The binder covered a patch of an Aquimarina acylphosphatase centred on a loop with exposed backbone and a tryptophan. A positively charged helix, neighbouring strands and a second loop bearing a phenylalanine lay around it.

Target sequence: MTKHYNITVKGIVQGVWYRKNTLEKAKQLNINGFVMNMPNGDVYVEAEGTSKQLNDLLEWCATGPEFAQVDTVSFEESHMKSFTDFEIRH

Starting minibinder, 87 residues: RLSKLSRRRLRRRIYKKIRELRRLMKKLEELIERGASAEEIKRAIREIHEVFKKLYKEVRESGDEEFWEIYQYLSDLIDDLFEKIRR

Here is the predicted structure of the unmutated complex.
């Protein structure tokens, strides 16, 4: 069963190639959705997949790429938007 | 809420780090173009991240939307530079 998560990543997460690595991880996990930088320094992700796929993504988000310093990862379940790919949004 | 004097000092530190960061990014660009060693490139990347980490903390402390816009812009430029290296 596919679910939709809205994910917020706080910390030093912009300018560390976080979005590109999220895209790569989402593709590895067969997750659709998007990732973007927020004006307050956060990274925001909407992701659709199975519970297993989404939990794997959340686990990765807490670590992030080498130069990221992730303070928190929070999420909430929301309505399906039925994304067909994973993209970086600006 | 910061006092007027503290806010002015913080803004000066932020501008100084923005200028330093731009200089370091240009240095990295030049290293990439001339085919510098992996060691030189790694040092330049670390310098950028050290300044960028300090900038993040100061911009967050400021709460200033204009500085967040600059921070996000610089973040995009840094990501673009790193993509050139990772090819």
């Amino acid at each position: 069963m596919t679910k939709h998560y809205n994910i917020t990543v706080k910390g030093i997460v912009q300018g560390v190639w976080y979005r590109k690595n999220t895209l790569e991880k989402a593709k590895q996990l067969n997750i659709n959705g998007f990732v973007m930088n927020m004006p307050n320094g956060d990274v925001y992700v909407e992701a659709e997949g199975t519970s297993k796929q989404l939990n794997d993504l959340l686990e990765w988000c807490a670590t992030g790429p080498e130069f990221a310093q992730v303070d928190t990862v929070s999420f909430e379940e929301s309505h399906m938007k039925s994304f067909t790919d994973f993209e970086i949004r600006h | 809420r910061l006092s007027k004097l503290s806010r002015r000092r913080l803004r000066r530190r932020i501008y100084k780090k923005i200028r330093e960061l731009r200089r370091l990014m240009k240095k990295l660009e030049e290293l990439i173009e001339r085919g510098a060693s992996a060691e030189e490139i790694k040092r330049a990347i670390r310098e950028i991240h050290e300044v960028f980490k300090k900038l993040y903390k100061e911009v967050r402390e400021s709460g200033d939307e204009e500085f967040w816009e600059i921070y996000q812009y610089l973040s995009d430029l840094i990501d673009d530079l790193f993509e050139k290296i990772r090819r």

Binder helix 2 lay against target G11, I12, Q14, G15 and F67, while helix 3 ran from target N40 and G41 across the Q14–W17 loop to R19 and K20. All structures and binding outcomes here were computed, and none was measured. Each trial altered the baseline, the best design up to that point.

## Trial 1: S75A/D76E

In binder helix 3, S75 touched target Q14, and D76 formed a salt bridge with target R19. S75A/D76E was predicted to improve binding and became the baseline. Both contacts survived, E76 added a hydrogen bond to target N37, and binder R60 paired with target D71, although binder F52 left target G15. Glutamate's reach and alanine's preference for helices may both have helped.

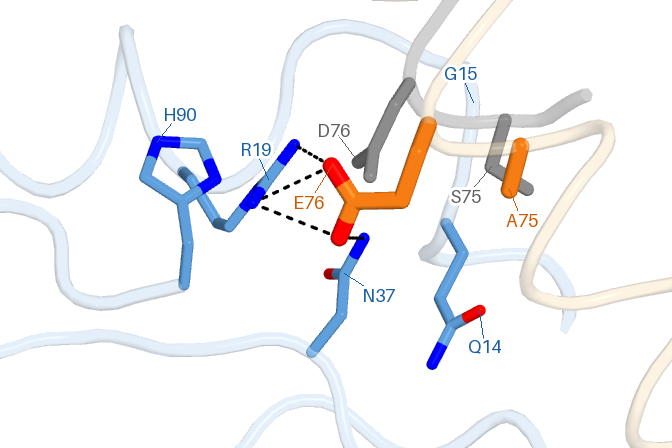
S75A/D76E near target Q14, R19 and N37, with old side chains gray, new ones orange and target residues blue. Only one of the repeated predictions is pictured each time, with dashes for its possible hydrogen bonds; the description keeps to bonds found in a majority of the models.

## Trial 2: R60H/Y71T/E76Y/I78W

Binder R60 and E76 formed salt bridges with target D71 and R19, respectively. Binder Y71 grazed target I12, Q14 and G41, and binder I78 rested on target G15. Replacing all four was predicted to impair binding severely, and the baseline stood. No reliable bound arrangement emerged, possibly because charge pairs were removed and tryptophan crowded the loop.

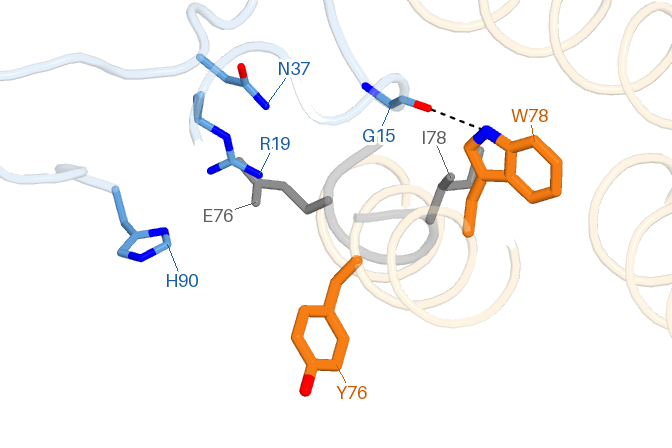
I78W and E76Y beside target G15, R19 and N37.

## Trial 3: W68Y/E83H

On helix 3, binder W68 covered target N40 and G41, and binder E83 hydrogen-bonded to target W17. W68Y/E83H was predicted to diminish binding greatly and was dropped. The binder could not be placed with confidence. A smaller ring at 68 or the loss of an acid near target K20 could have been responsible.

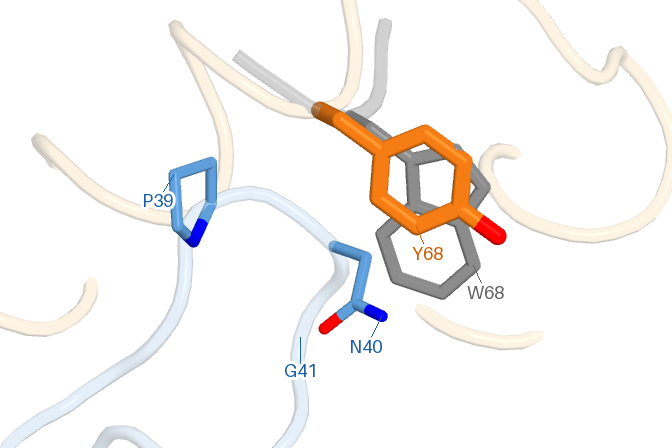
W68Y against target P39, N40 and G41.

## Trial 4: H49W/R86I

Binder H49 hydrogen-bonded to the target G15 backbone and touched target F67, while binder R86 lay on target W17, near the like charge of target K20. The replacements were predicted to impair binding sharply and were not kept. W49 and I86 preserved the bond and the packing, so the contacts did not explain the loss.

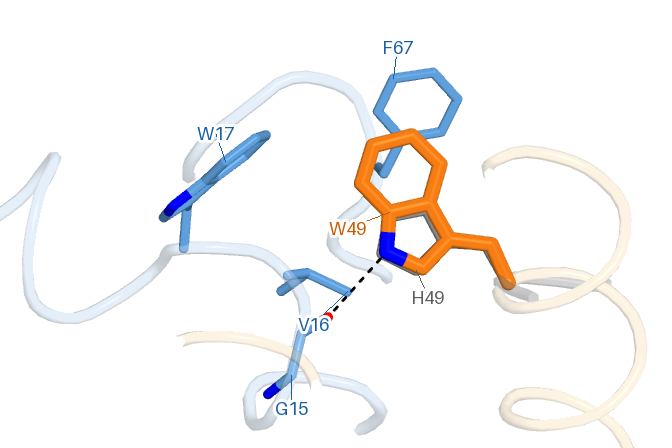
H49W beside target G15 and F67.

## Trial 5: Y56R/F82L

Binder Y56 lay over target G11 and I12, hydrogen-bonding to the G11 backbone, and binder F82 touched target W17. This pair was predicted to diminish binding, leaving the baseline unchanged. R56 kept the tyrosine's contacts, L82 and binder H49 reached target V16, and binder K42 paired with target E66. However, binder R60 lost its salt bridge to target D71, perhaps disturbed by another arginine one helical turn away.

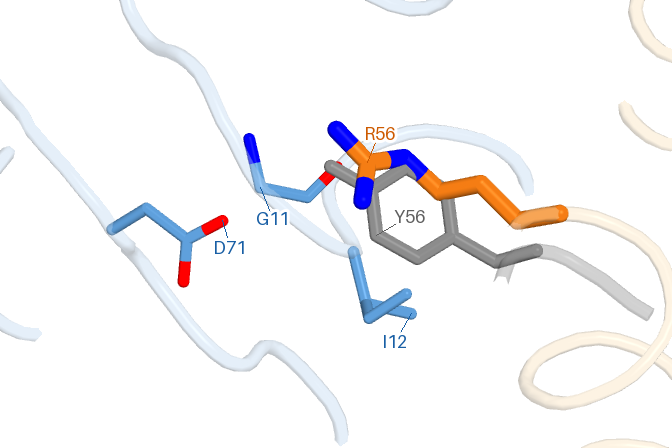
Y56R near target G11, I12 and D71.

## Trial 6: R12K/R86Y

Binder R12, in helix 1, had no lasting target contact, whereas binder R86 sat on target W17 near target K20. R12K/R86Y was predicted to boost binding and was carried forward. K12 stayed off the interface, and Y86 still touched W17. Binder K42 gained contacts with target E66 and F67, and binder F52 regained target G15. Relief of charge repulsion was plausible but not a full explanation, since the I86 variant had also removed that charge. An aromatic partner may have suited W17 better.

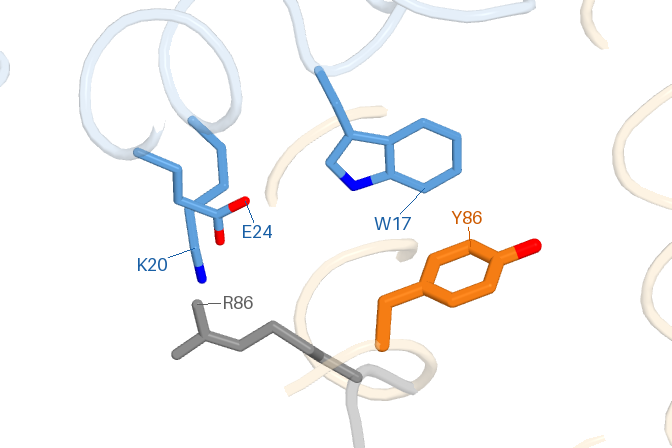
R86Y beside target W17 and K20.

## Trial 7: W68N/D79S

Binder W68 covered target N40 and G41. Binder D79 nestled against target G15 and W17, bonding to the W17 backbone and pairing with target R19. The two replacements were predicted to impair binding heavily and were discarded. No dependable complex was obtained. Serine lacks aspartate's charge and asparagine lacks tryptophan's broad face, so either could have removed an anchor.

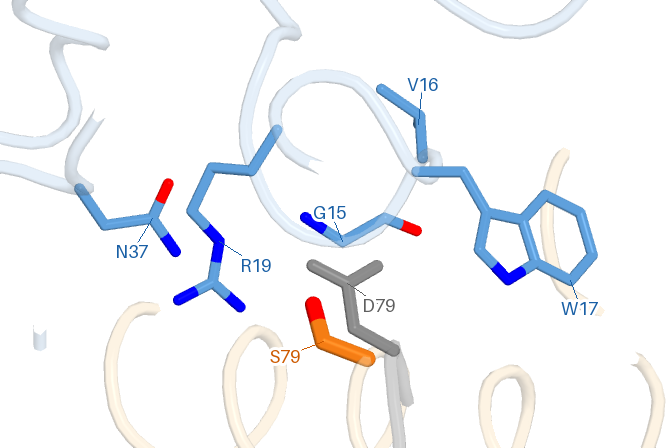
D79S at target G15, V16, W17 and R19.

## Trial 8: H49Y/A75Q

Binder H49 linked the target G15 backbone and target F67, and binder A75 sat against target Q14. H49Y/A75Q was predicted to diminish binding markedly, and the baseline was retained. The binder's placement became uncertain. Both new side chains were larger and may not have fitted so close to the loop.

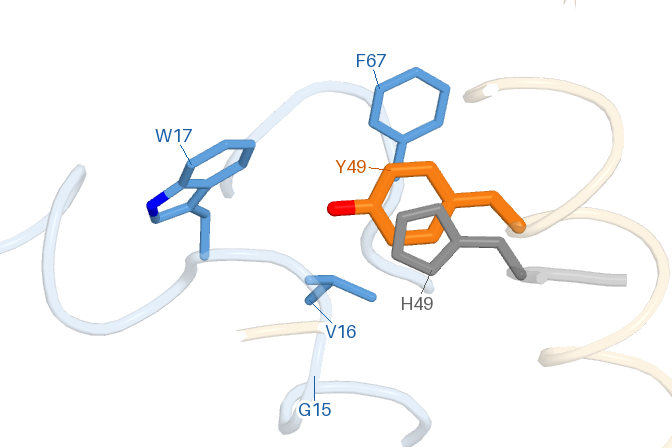
H49Y near target G15, V16 and F67.

## Trial 9: H49L/K53R

In binder helix 2, H49 contacted target G15 and F67, and K53 leaned on target I12. These replacements were predicted to impair binding strongly and were set aside. L49 still touched F67 and R53 still touched I12, but the G15 hydrogen bond was gone. Binder K42 and R46 also lost F67, and K42 lost target E66. Leucine's inability to hydrogen-bond may have loosened this stretch, although its effect was not isolated.

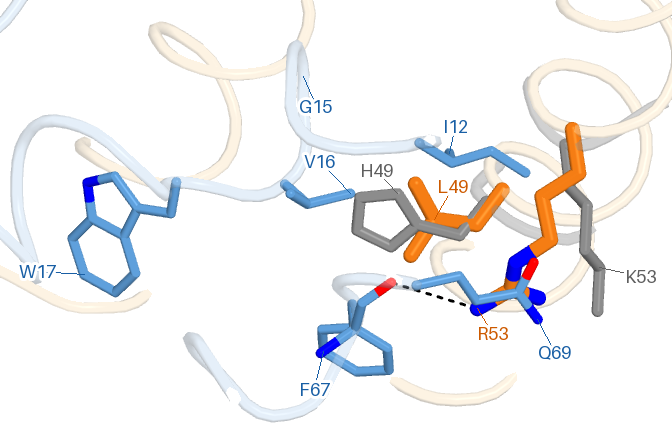
H49L/K53R with target I12, G15 and F67.

## Trial 10: K42H/E69A

Binder K42 formed a salt bridge with target E66 and touched target F67, while binder E69 made no persistent contact. K42H/E69A was predicted to improve binding and entered the baseline. H42 hydrogen-bonded to E66 and stayed against F67, and A69 remained off the interface. A polar ring may have suited these acidic and aromatic neighbours, or alanine may have steadied helix 3.

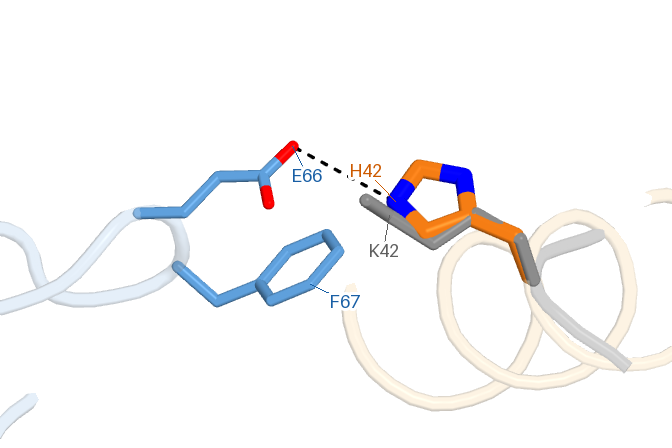
K42H beside target E66 and F67.

## Trial 11: F52L/Y56H

Binder F52 touched target Q14, and binder Y56 covered target G11 and I12. F52L/Y56H was predicted to leave binding about the same and was not adopted. L52 met target G15 instead, while H56 kept the tyrosine's packing and hydrogen-bonded to the G11 backbone. The replacements could each have been neutral, or their effects could have cancelled.

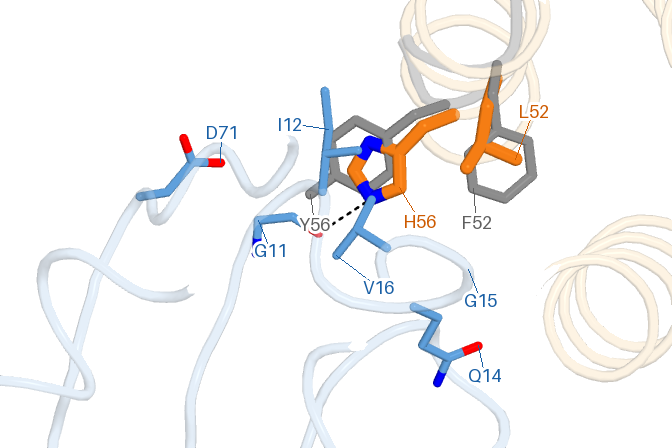
F52L/Y56H over target G11, I12, Q14 and G15.

## Trial 12: Y56H/Y71F

Binder Y56 lay on target G11 and I12, while binder Y71 only brushed target I12 and Q14. Together, the replacements were predicted to diminish binding greatly, so the baseline held. H56 kept only I12, and F71 had no stable contact. Binder H42, R60 and F82 lost target F67, D71 and V16, respectively. The contrast with trial 11 suggested that tolerance of H56 depended on its neighbours.

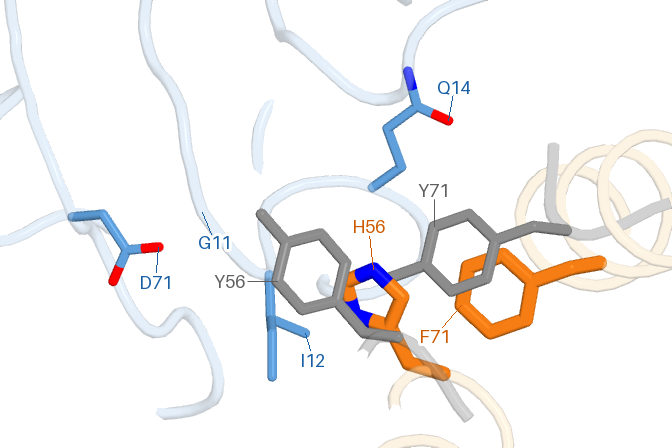
Y56H/Y71F near target G11, I12 and Q14.

## Trial 13: R60M/A75L/I78M/F82A

Binder R60 paired with target D71, and binder A75, I78 and F82 lined the target loop from Q14 to W17. The combined replacements were predicted to impair binding severely and were rejected. No trustworthy bound structure resulted. The lost charge, added bulk at 75 and reduced packing at 82 were all possible causes.

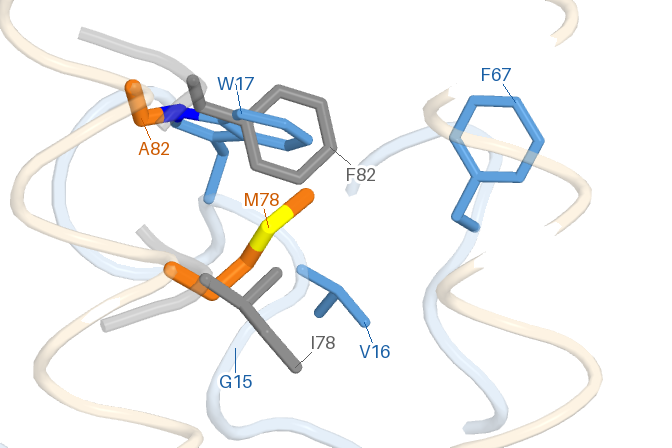
F82A and I78M along target G15, V16 and W17.

## Trial 14: I41L/I45L/Q72G/F82M

On the binder, I41 had no regular target contact, I45 touched target F67, Q72 skimmed target Q14 and N37–P39, and F82 lay on target V16 and W17. The set was predicted to boost binding and became the baseline. L41 stayed clear of the target, L45 kept F67, and G72 only grazed Q14. M82 reached F67 as well as V16 and W17. Flexible methionine may have fitted this hydrophobic patch better, but no single replacement could be credited.

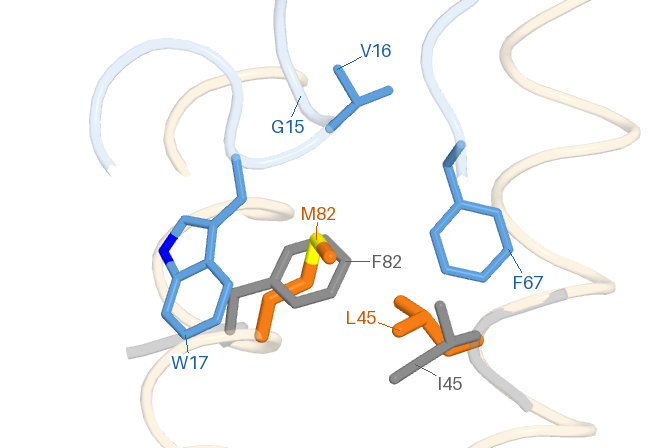
F82M and I45L around target V16, W17 and F67.

## Trial 15: F52L/Y71F

Binder F52 now made only light contact with target Q14 and G15, as did binder Y71 with target I12 and Q14. F52L/Y71F was predicted to improve binding and was kept. L52 settled on G15, F71 brushed Q14, and binder H49 gained target V16. Leucine may have fitted the loop more closely. Each replacement had fared less well alongside Y56H, which suggested a cost to that histidine, although the baseline had since changed.

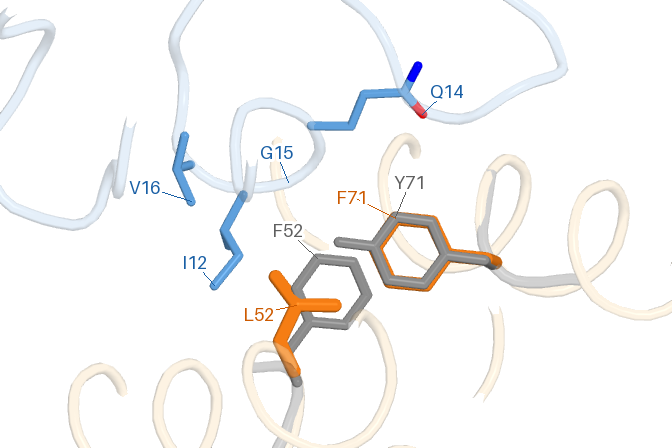
F52L/Y71F near target Q14, G15 and V16.

## Trial 16: L45M/L52F/K53E/D79E

Binder L45, L52 and K53 touched target F67, G15 and I12, respectively. Binder D79 bonded to the target V16 and W17 backbone and paired with target R19. Replacing them was predicted to diminish binding, and the baseline remained. M45, E53 and E79 kept these contacts, with new hydrogen bonds from E53 to target Q69 and from E79 to the G15 backbone. F52 only skimmed the loop, however, and binder H49 and I78 lost target V16 and G15, respectively. Larger side chains at 52 and 79 may have held the helices away from the loop.

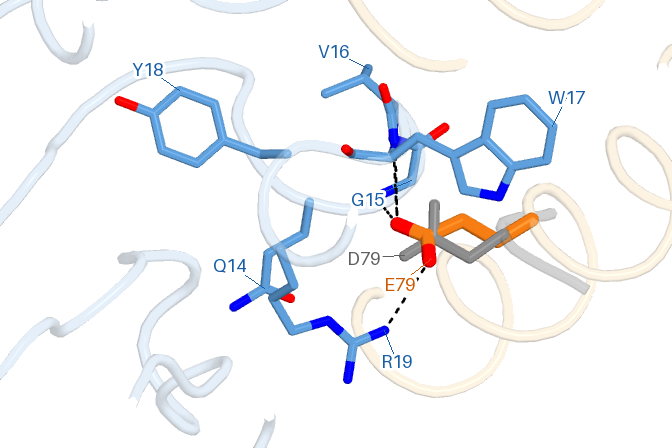
D79E against target G15, V16, W17 and R19.

## The final design and what the target favored

The design from trial 15 was best overall and was predicted to bind far better than the start. It carried R12K/I41L/K42H/I45L/F52L/E69A/Y71F/Q72G/S75A/D76E/F82M/R86Y.

Final sequence: RLSKLSRRRLRKRIYKKIRELRRLMKKLEELIERGASAEELHRALREIHEVLKKLYKEVRESGDEEFWAIFGYLAELIDDLMEKIYR

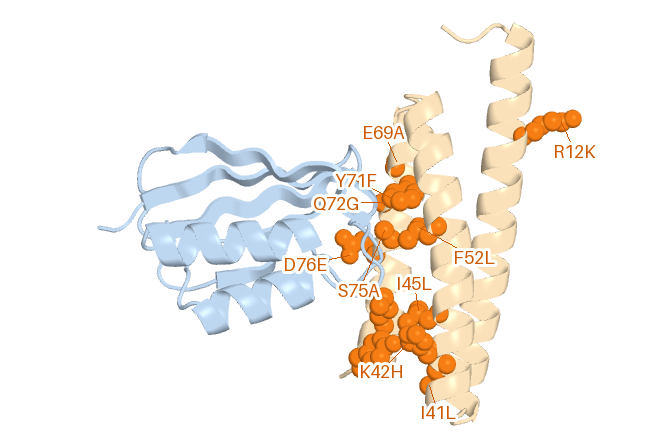
The final complex, with the target pale blue, the binder pale orange and side chains that differ from the start as orange spheres.

Because replacements came in groups, preferences at single positions remained inferences. The predictions favored a close fit around the target's Q14–W17 loop, with binder H49 and D79 hydrogen-bonding to its backbone, a small residue at 75, and nonaromatic hydrophobic side chains at 52, 78 and 82. They favored acids at binder 76, 79 and 83 facing target R19 and K20, and tyrosine at 86 against target W17. Binder H42, L45, R46, H49 and M82 surrounded target F67. On the other flank, the preferred designs kept binder K53 and Y56 over target I12, binder R60 paired with target D71, and binder W68 on target N40 and G41.

The predictions disfavored every combination that replaced binder H49, R60, W68 or D79, removed the acid at 76 or 83, or put a bulky residue at 75. Extra hydrogen bonds did not appear to make up for looser packing against the loop.